Side-chain replacements in a minibinder designed against a bacterial anti-sigma factor antagonist

The starting design was an 89-residue helical minibinder that laid its first two helices against a largely helical face of the target, a bacterial anti-sigma factor antagonist. All structures and binding outcomes described here were computed predictions, not measurements.

Target sequence: MTISTKISNDGKELTIKVEGRFDFNAHREFRAAYEQAKSNSTKFVVDMAETDYMDSSALGMLLLLREKVGGDNANISIVKCKPEIRQIFDISNFKHMFHIE

Starting binder sequence: SSEEEEEEDEDEEEEIWKLAKYLLQLIQLVADNSDDNNKLKKKFLEDIRETLIKFLDKFKVSDEVRKFIKKALRIIKKLIKKIDEEEEN

On helix 1 of the binder, Ile16, Leu19, Tyr22 and Leu26 covered a nonpolar stretch that included target Phe24, Leu59, Gly60, Leu63 and Leu64, while binder Glu12 and Glu15 paired with target Arg28 and Arg31. On helix 2, Leu40, Lys41 and Phe44 gathered around target Ile91, and binder Asp47, Ile48 and Thr51 met target Ser56. Each variant was compared with the parent sequence, meaning the best design at that point, and all replacements were in the binder.

The first variant, Asp84Glu, altered a helix 3 residue that had no lasting contact with the target. Variant and parent were predicted to bind alike, and the parent was kept. Glutamate made no steady contact either, as might be expected of a conservative change away from the interface.

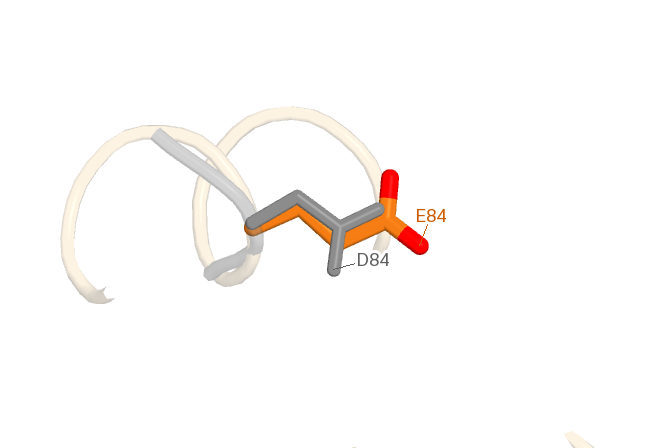
Asp84Glu, with the old side chain in gray and the new one in orange; target residues, blue in the close-ups, are too distant to be drawn here. These views use one predicted model apiece and draw its polar contacts as dashes; the text goes by what most predictions agree on, which may be fewer bonds.

Lys41Val replaced a helix 2 lysine that rested against target Ile91. With this replacement, predicted recognition of the target continued unaltered, and lysine was retained. The shorter valine no longer engaged the target, while binder Leu26 picked up target Phe94. The lysine's contact therefore appeared dispensable.

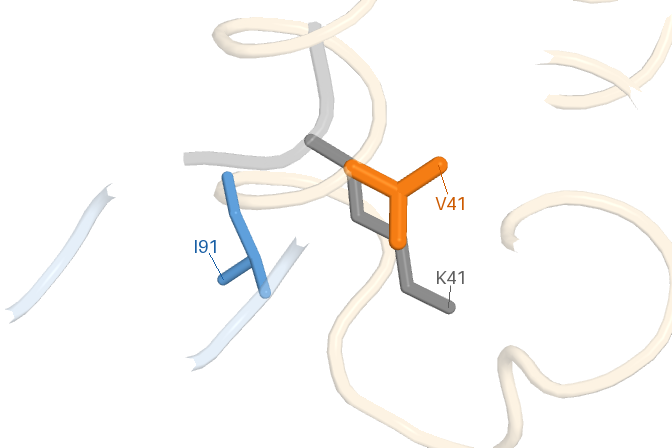
Lys41Val, shown with target Ile91.

Asp11Lys and Tyr22Ala were made together in helix 1. Asp11 had only grazed target Arg31, whereas Tyr22 had lain on target Leu63 and Leu64 and hydrogen-bonded to Glu67. Binding was expected to be on par with the parent's, and neither was adopted. Lys11 remained peripheral, Ala22 sat against target Gly60 and Leu63, and binder Glu8 gained a salt bridge to target Arg28. Such adjustments may have offset the loss of the ring and its hydrogen bond.

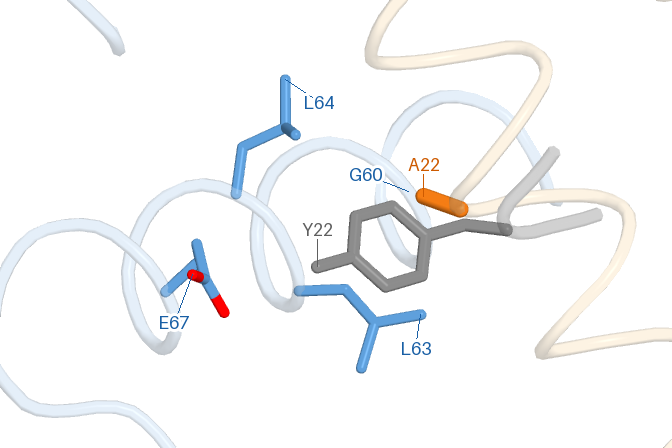
Tyr22Ala, shown with target Gly60, Leu63, Leu64 and Glu67.

Val30Leu enlarged a helix 1 residue that just reached target Ile91. The variant was predicted to bind more weakly than the parent and was set aside. Leucine did pack against Ile91, but binder Leu26 lost target Leu63. The extra bulk may have disturbed the seating of the helix a turn away.

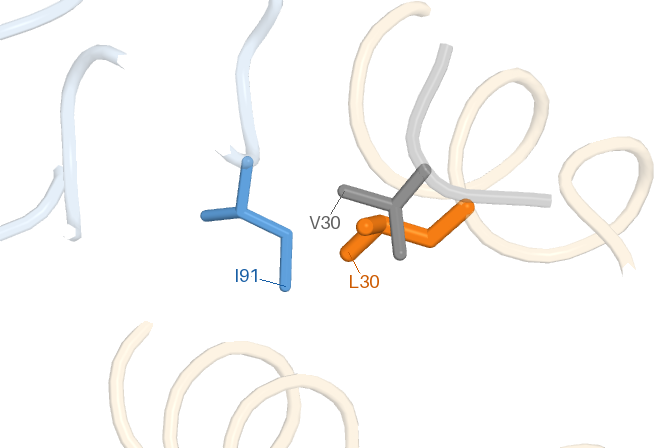
Val30Leu, shown with target Ile91.

Glu15Trp was combined with Asn33Phe. Glu15, in helix 1, had touched target Leu64, hydrogen-bonded to His27 and paired with Arg31; Asn33, in the binder's following loop, had hydrogen-bonded to the backbone of target Ile91. Predicted recognition deteriorated greatly, and the pair was rejected. The binder could not be placed reliably, so its new contacts could not be interpreted. Exchanging polar anchors for bulky rings at both ends of the helix was a plausible cause, though neither replacement was tested alone.

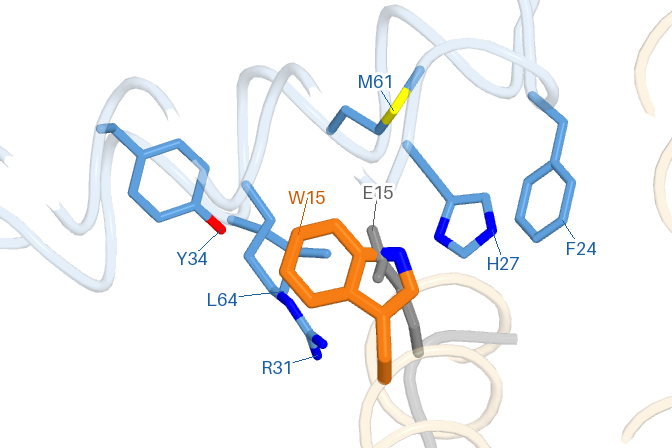
Glu15Trp, shown with target Phe24, His27, Arg31, Tyr34, Met61 and Leu64.

Lys41Arg exchanged the lysine lying on target Ile91 for another basic residue. Expected binding matched that of the parent, which remained in place. Arginine only brushed Ile91, again suggesting that close packing from position 41 mattered little.

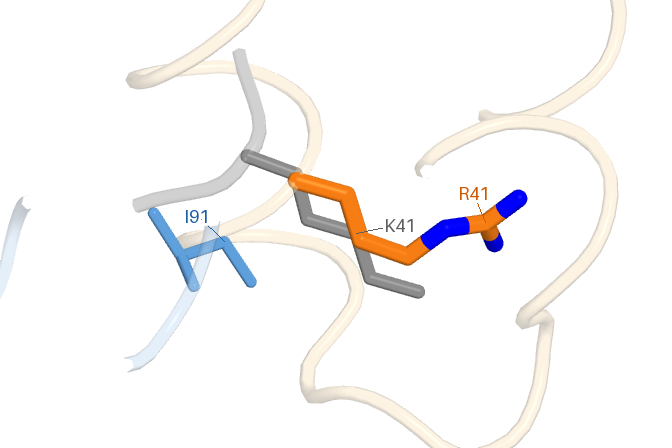
Lys41Arg, shown with target Ile91.

Glu12Pro was paired with Phe44Tyr. In helix 1, Glu12 had contacted target Phe24, hydrogen-bonded to His27 and formed a salt bridge with Arg28; in helix 2, Phe44 had nestled among target Leu59, Ile88, Ile91 and Ser92. Against the parent, the variant was predicted to bind far more weakly, and it was discarded. Pro12 held no stable contact, and Tyr44 kept only Ile88 and Ile91. Proline removed the charge and may have distorted the helix, while the tyrosine hydroxyl may have suited the mostly nonpolar site poorly. Their effects could not be separated.

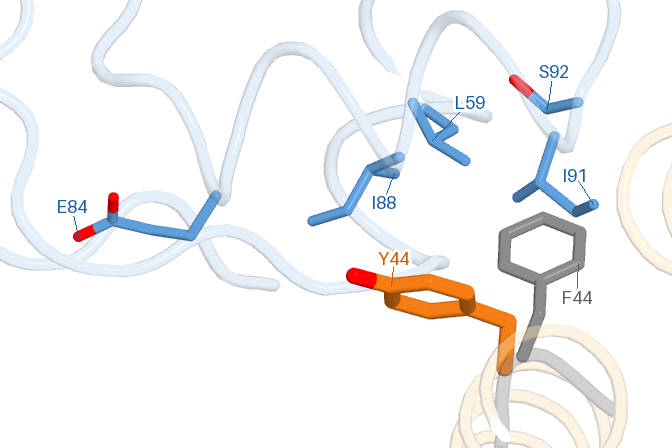
Phe44Tyr, shown with target Leu59, Glu84, Ile88, Ile91 and Ser92.

Leu29Val shortened a helix 1 side chain that had made only glancing contact with target Ser92. Predicted recognition improved, and this variant became the parent sequence. Valine settled against target Ser92 and Asn93, so its compact, branched shape seemed to fit this edge of the site more closely, at least in this background.

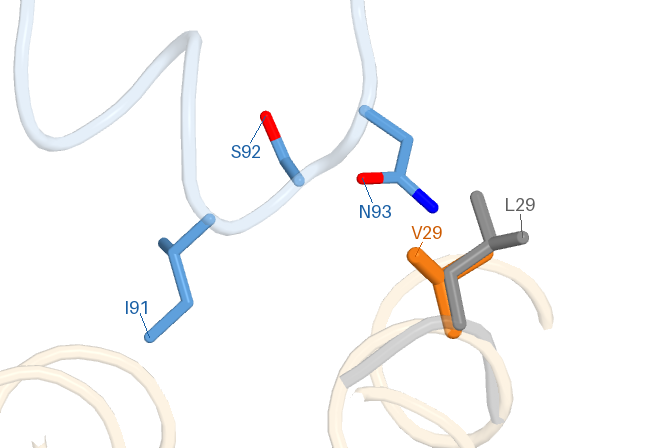
Leu29Val, shown with target Ile91, Ser92 and Asn93.

Glu8Asp altered an early helix 1 residue that, in the new parent, held target Arg28 by a salt bridge and a hydrogen bond from its own backbone. Binding was expected to equal the parent's, and Glu8 stayed. Aspartate lay against Arg28 and preserved the salt bridge, suggesting that either acid could supply the complementary charge.

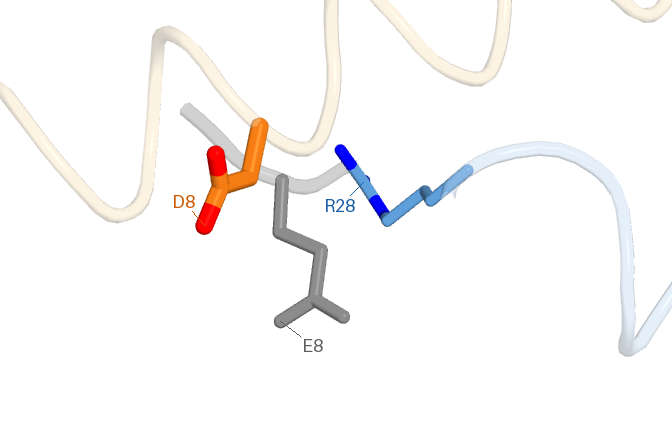
Glu8Asp, shown with target Arg28.

Ile48Ser put a small polar residue in helix 2 where isoleucine had leaned on target Ser56. The two sequences were predicted to bind about equally, so the parent was unchanged. Ser48 hydrogen-bonded to Ser56 through both side chain and backbone, but binder Asp47 lost its bond to the backbone of that same residue. These and other gains and losses may have cancelled.

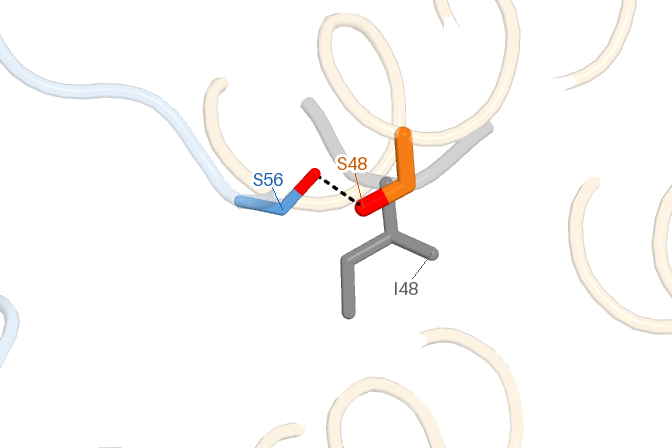
Ile48Ser, shown with target Ser56.

Asp47Met and Phe59Tyr were introduced together. Asp47, in helix 2, had hydrogen-bonded to target Ser56 while lying against the like-charged Asp55, and the binder's loop residue Phe59 had touched target Phe24. Modelled recognition improved, and both replacements passed into the parent sequence. Met47 packed against target Asp55, Ser56 and Ile88, with a hydrogen bond from its backbone to Ser56. Tyr59 stayed on Phe24, and binder Asp11 gained a salt bridge to target Arg31. Trading charge repulsion for nonpolar packing was a likely explanation, although a contribution from Tyr59 could not be excluded.

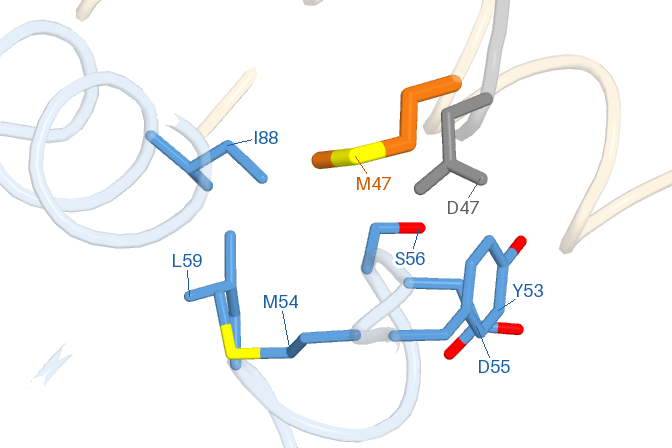
Asp47Met, shown with target Tyr53, Met54, Asp55, Ser56, Leu59 and Ile88.

Val29Leu, a reversion, was combined with Ile48Val. In this parent, Val29 contacted target Asn93 and Ile48 only skimmed target Ser56. Expected binding was level with the parent's, and neither was taken up. Leu29 made no persistent contact and Val48 remained marginal, while binder Leu26 and Val30 gained target Phe94 and Ile91, respectively. That packing may have compensated, so the earlier advantage of Val29 possibly depended on the surrounding sequence.

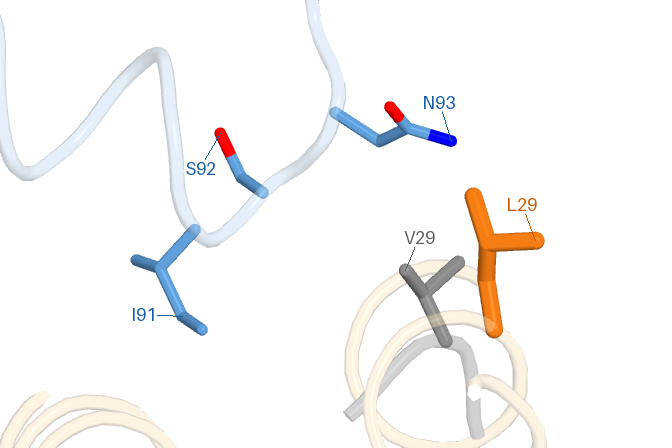
Val29Leu, shown with target Ile91, Ser92 and Asn93.

Lys18Arg and Tyr22Leu changed successive turns of helix 1. Both old residues had touched target Leu64, and Tyr22 had also covered target Leu63 and hydrogen-bonded to Glu67. The variant was predicted to bind less tightly than the parent and was dropped. The new residues kept the leucine contacts, but the hydrogen bond disappeared, and binder Glu15, Leu40 and Phe44 lost target Leu64, Gln87 and Ile88, respectively. Because the Ala22 variant had tolerated losing that bond, a broader loosening of the interface, from either replacement, seemed the likelier cause.

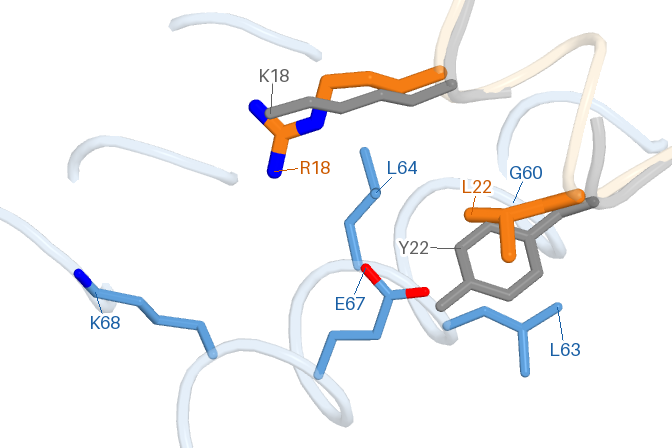
Tyr22Leu and Lys18Arg, shown with target Gly60, Leu63, Leu64, Glu67 and Lys68.

Leu19Ile and Phe44Val altered a central nonpolar residue on each contacting helix. Leu19 had met target Phe24, Gly60, Met61 and Leu64, and Phe44 had met target Leu59, Ile88, Ile91 and Ser92. Binding was expected to be stronger than the parent's, and both were carried forward. Ile19 gave up Met61 and Val44 kept only Ile88 and Ile91, yet binder Leu26 now reached target Phe94, and binder Val30 and Asn33 closed onto Ile91. The reshaped surface may have let neighboring residues sit closer, but neither replacement could be credited individually.

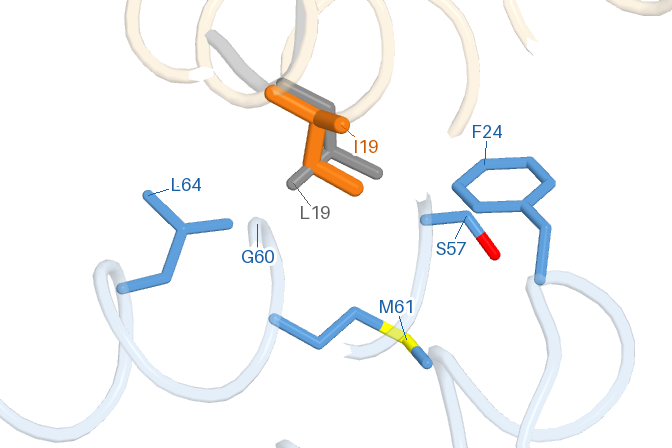
Leu19Ile, shown with target Phe24, Ser57, Gly60, Met61 and Leu64.

Leu23Tyr in helix 1 and Ile48Leu in helix 2 replaced residues that both rested on target Ser56. Predicted recognition deteriorated, and the parent was retained. Both new residues still touched Ser56, and Tyr23 hydrogen-bonded to its side chain and to the backbone of target Ser56 and Ser57, while binder Leu26 lost target Phe94. The new bonds may not have repaid the cost of accommodating a large polar ring, although Leu48 might also have been responsible.

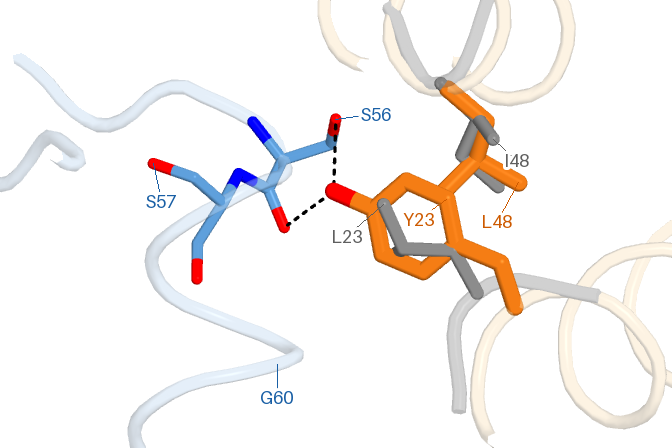
Leu23Tyr and Ile48Leu, shown with target Ser56, Ser57 and Gly60.

Met47Ala was made with the reversion Tyr59Phe. Met47 had spanned target Asp55 and Ile88, and Tyr59 had lain against target Phe24. Binding was expected to be weaker than the parent's, so both old residues stayed. Ala47 kept only the hydrogen bond from its backbone to target Ser56, whereas Phe59 still met Phe24. This suggested that methionine offered useful packing beyond the removal of a charge, though positions 47 and 59 had again changed together.

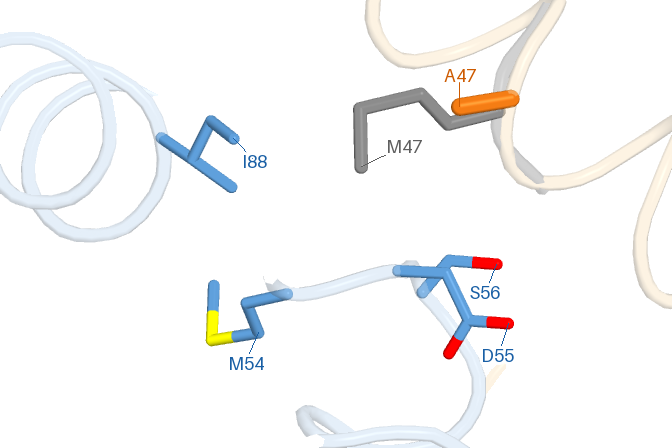
Met47Ala, shown with target Met54, Asp55, Ser56 and Ile88.

Thr51Gly removed a helix 2 side chain that had hydrogen-bonded to target Ser56 and touched Ser57. Variant and parent were predicted to bind about the same, and threonine was kept. Glycine scarcely reached Ser56, while binder Met47 gained target Leu59. The hydrogen bond was perhaps worth little more than the bonds to water that it displaced.

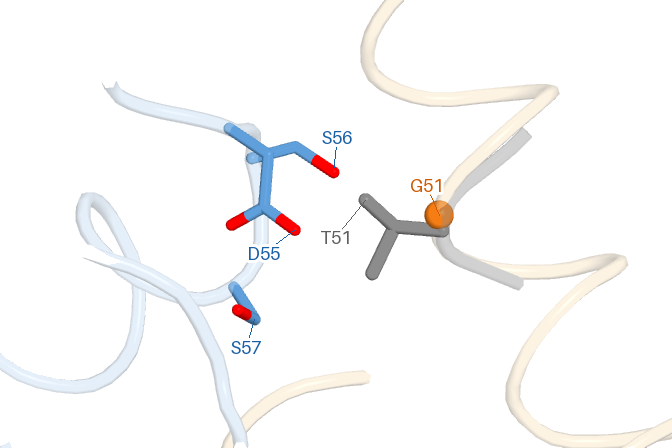
Thr51Gly, shown with target Asp55, Ser56 and Ser57.

The best design overall carried Leu19Ile, Leu29Val, Phe44Val, Asp47Met and Phe59Tyr. It was predicted to bind far better than the starting design, and its interface was modelled with confidence.

Final binder sequence: SSEEEEEEDEDEEEEIWKIAKYLLQLIQVVADNSDDNNKLKKKVLEMIRETLIKFLDKYKVSDEVRKFIKKALRIIKKLIKKIDEEEEN

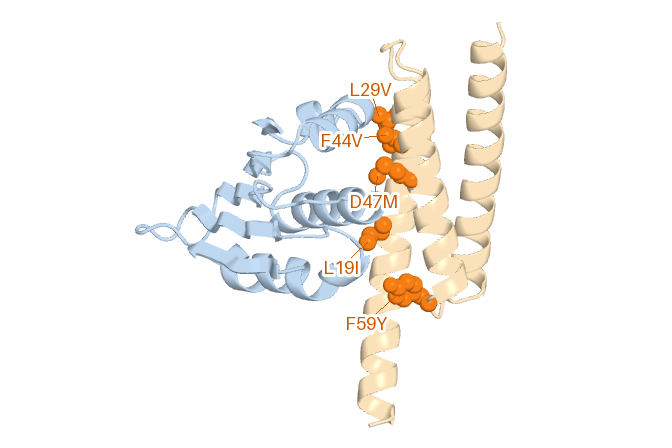
The whole final complex, with the target in pale blue, the binder in pale orange and the side chains that differ from the start as orange spheres.

Taken together, the predictions favored a closely fitting nonpolar face with polar anchors at its ends. Binder Ile16, Ile19, Phe55 and Tyr59 surrounded target Phe24, and binder Tyr22 and Leu26 covered target Leu59, Leu63, Leu64 and Phe94. Near target Ile88 to Asn93, the favored side chains were compact valines at binder positions 29, 30 and 44. Beside target Asp55, the preference was for a long, uncharged methionine at binder position 47. The evidence for Ile19 with Val44, and for Met47 with Tyr59, applied to each pair jointly. At the ends, the favored designs kept acidic residues at positions 8, 12 and 15, facing target His27, Arg28 and Arg31, and an asparagine at position 33 bonded to the target backbone. Positions 41, 48, 51 and 84 tolerated the single replacements tried, without predicted gain.

The predictions disfavored leucine at position 30 and the combinations Arg18 with Leu22 and Tyr23 with Leu48. They weighed most heavily against Trp15 with Phe33 and Pro12 with Tyr44, both of which removed polar anchors. Additional hydrogen bonds around target Ser56 brought no predicted benefit in the variants that formed them.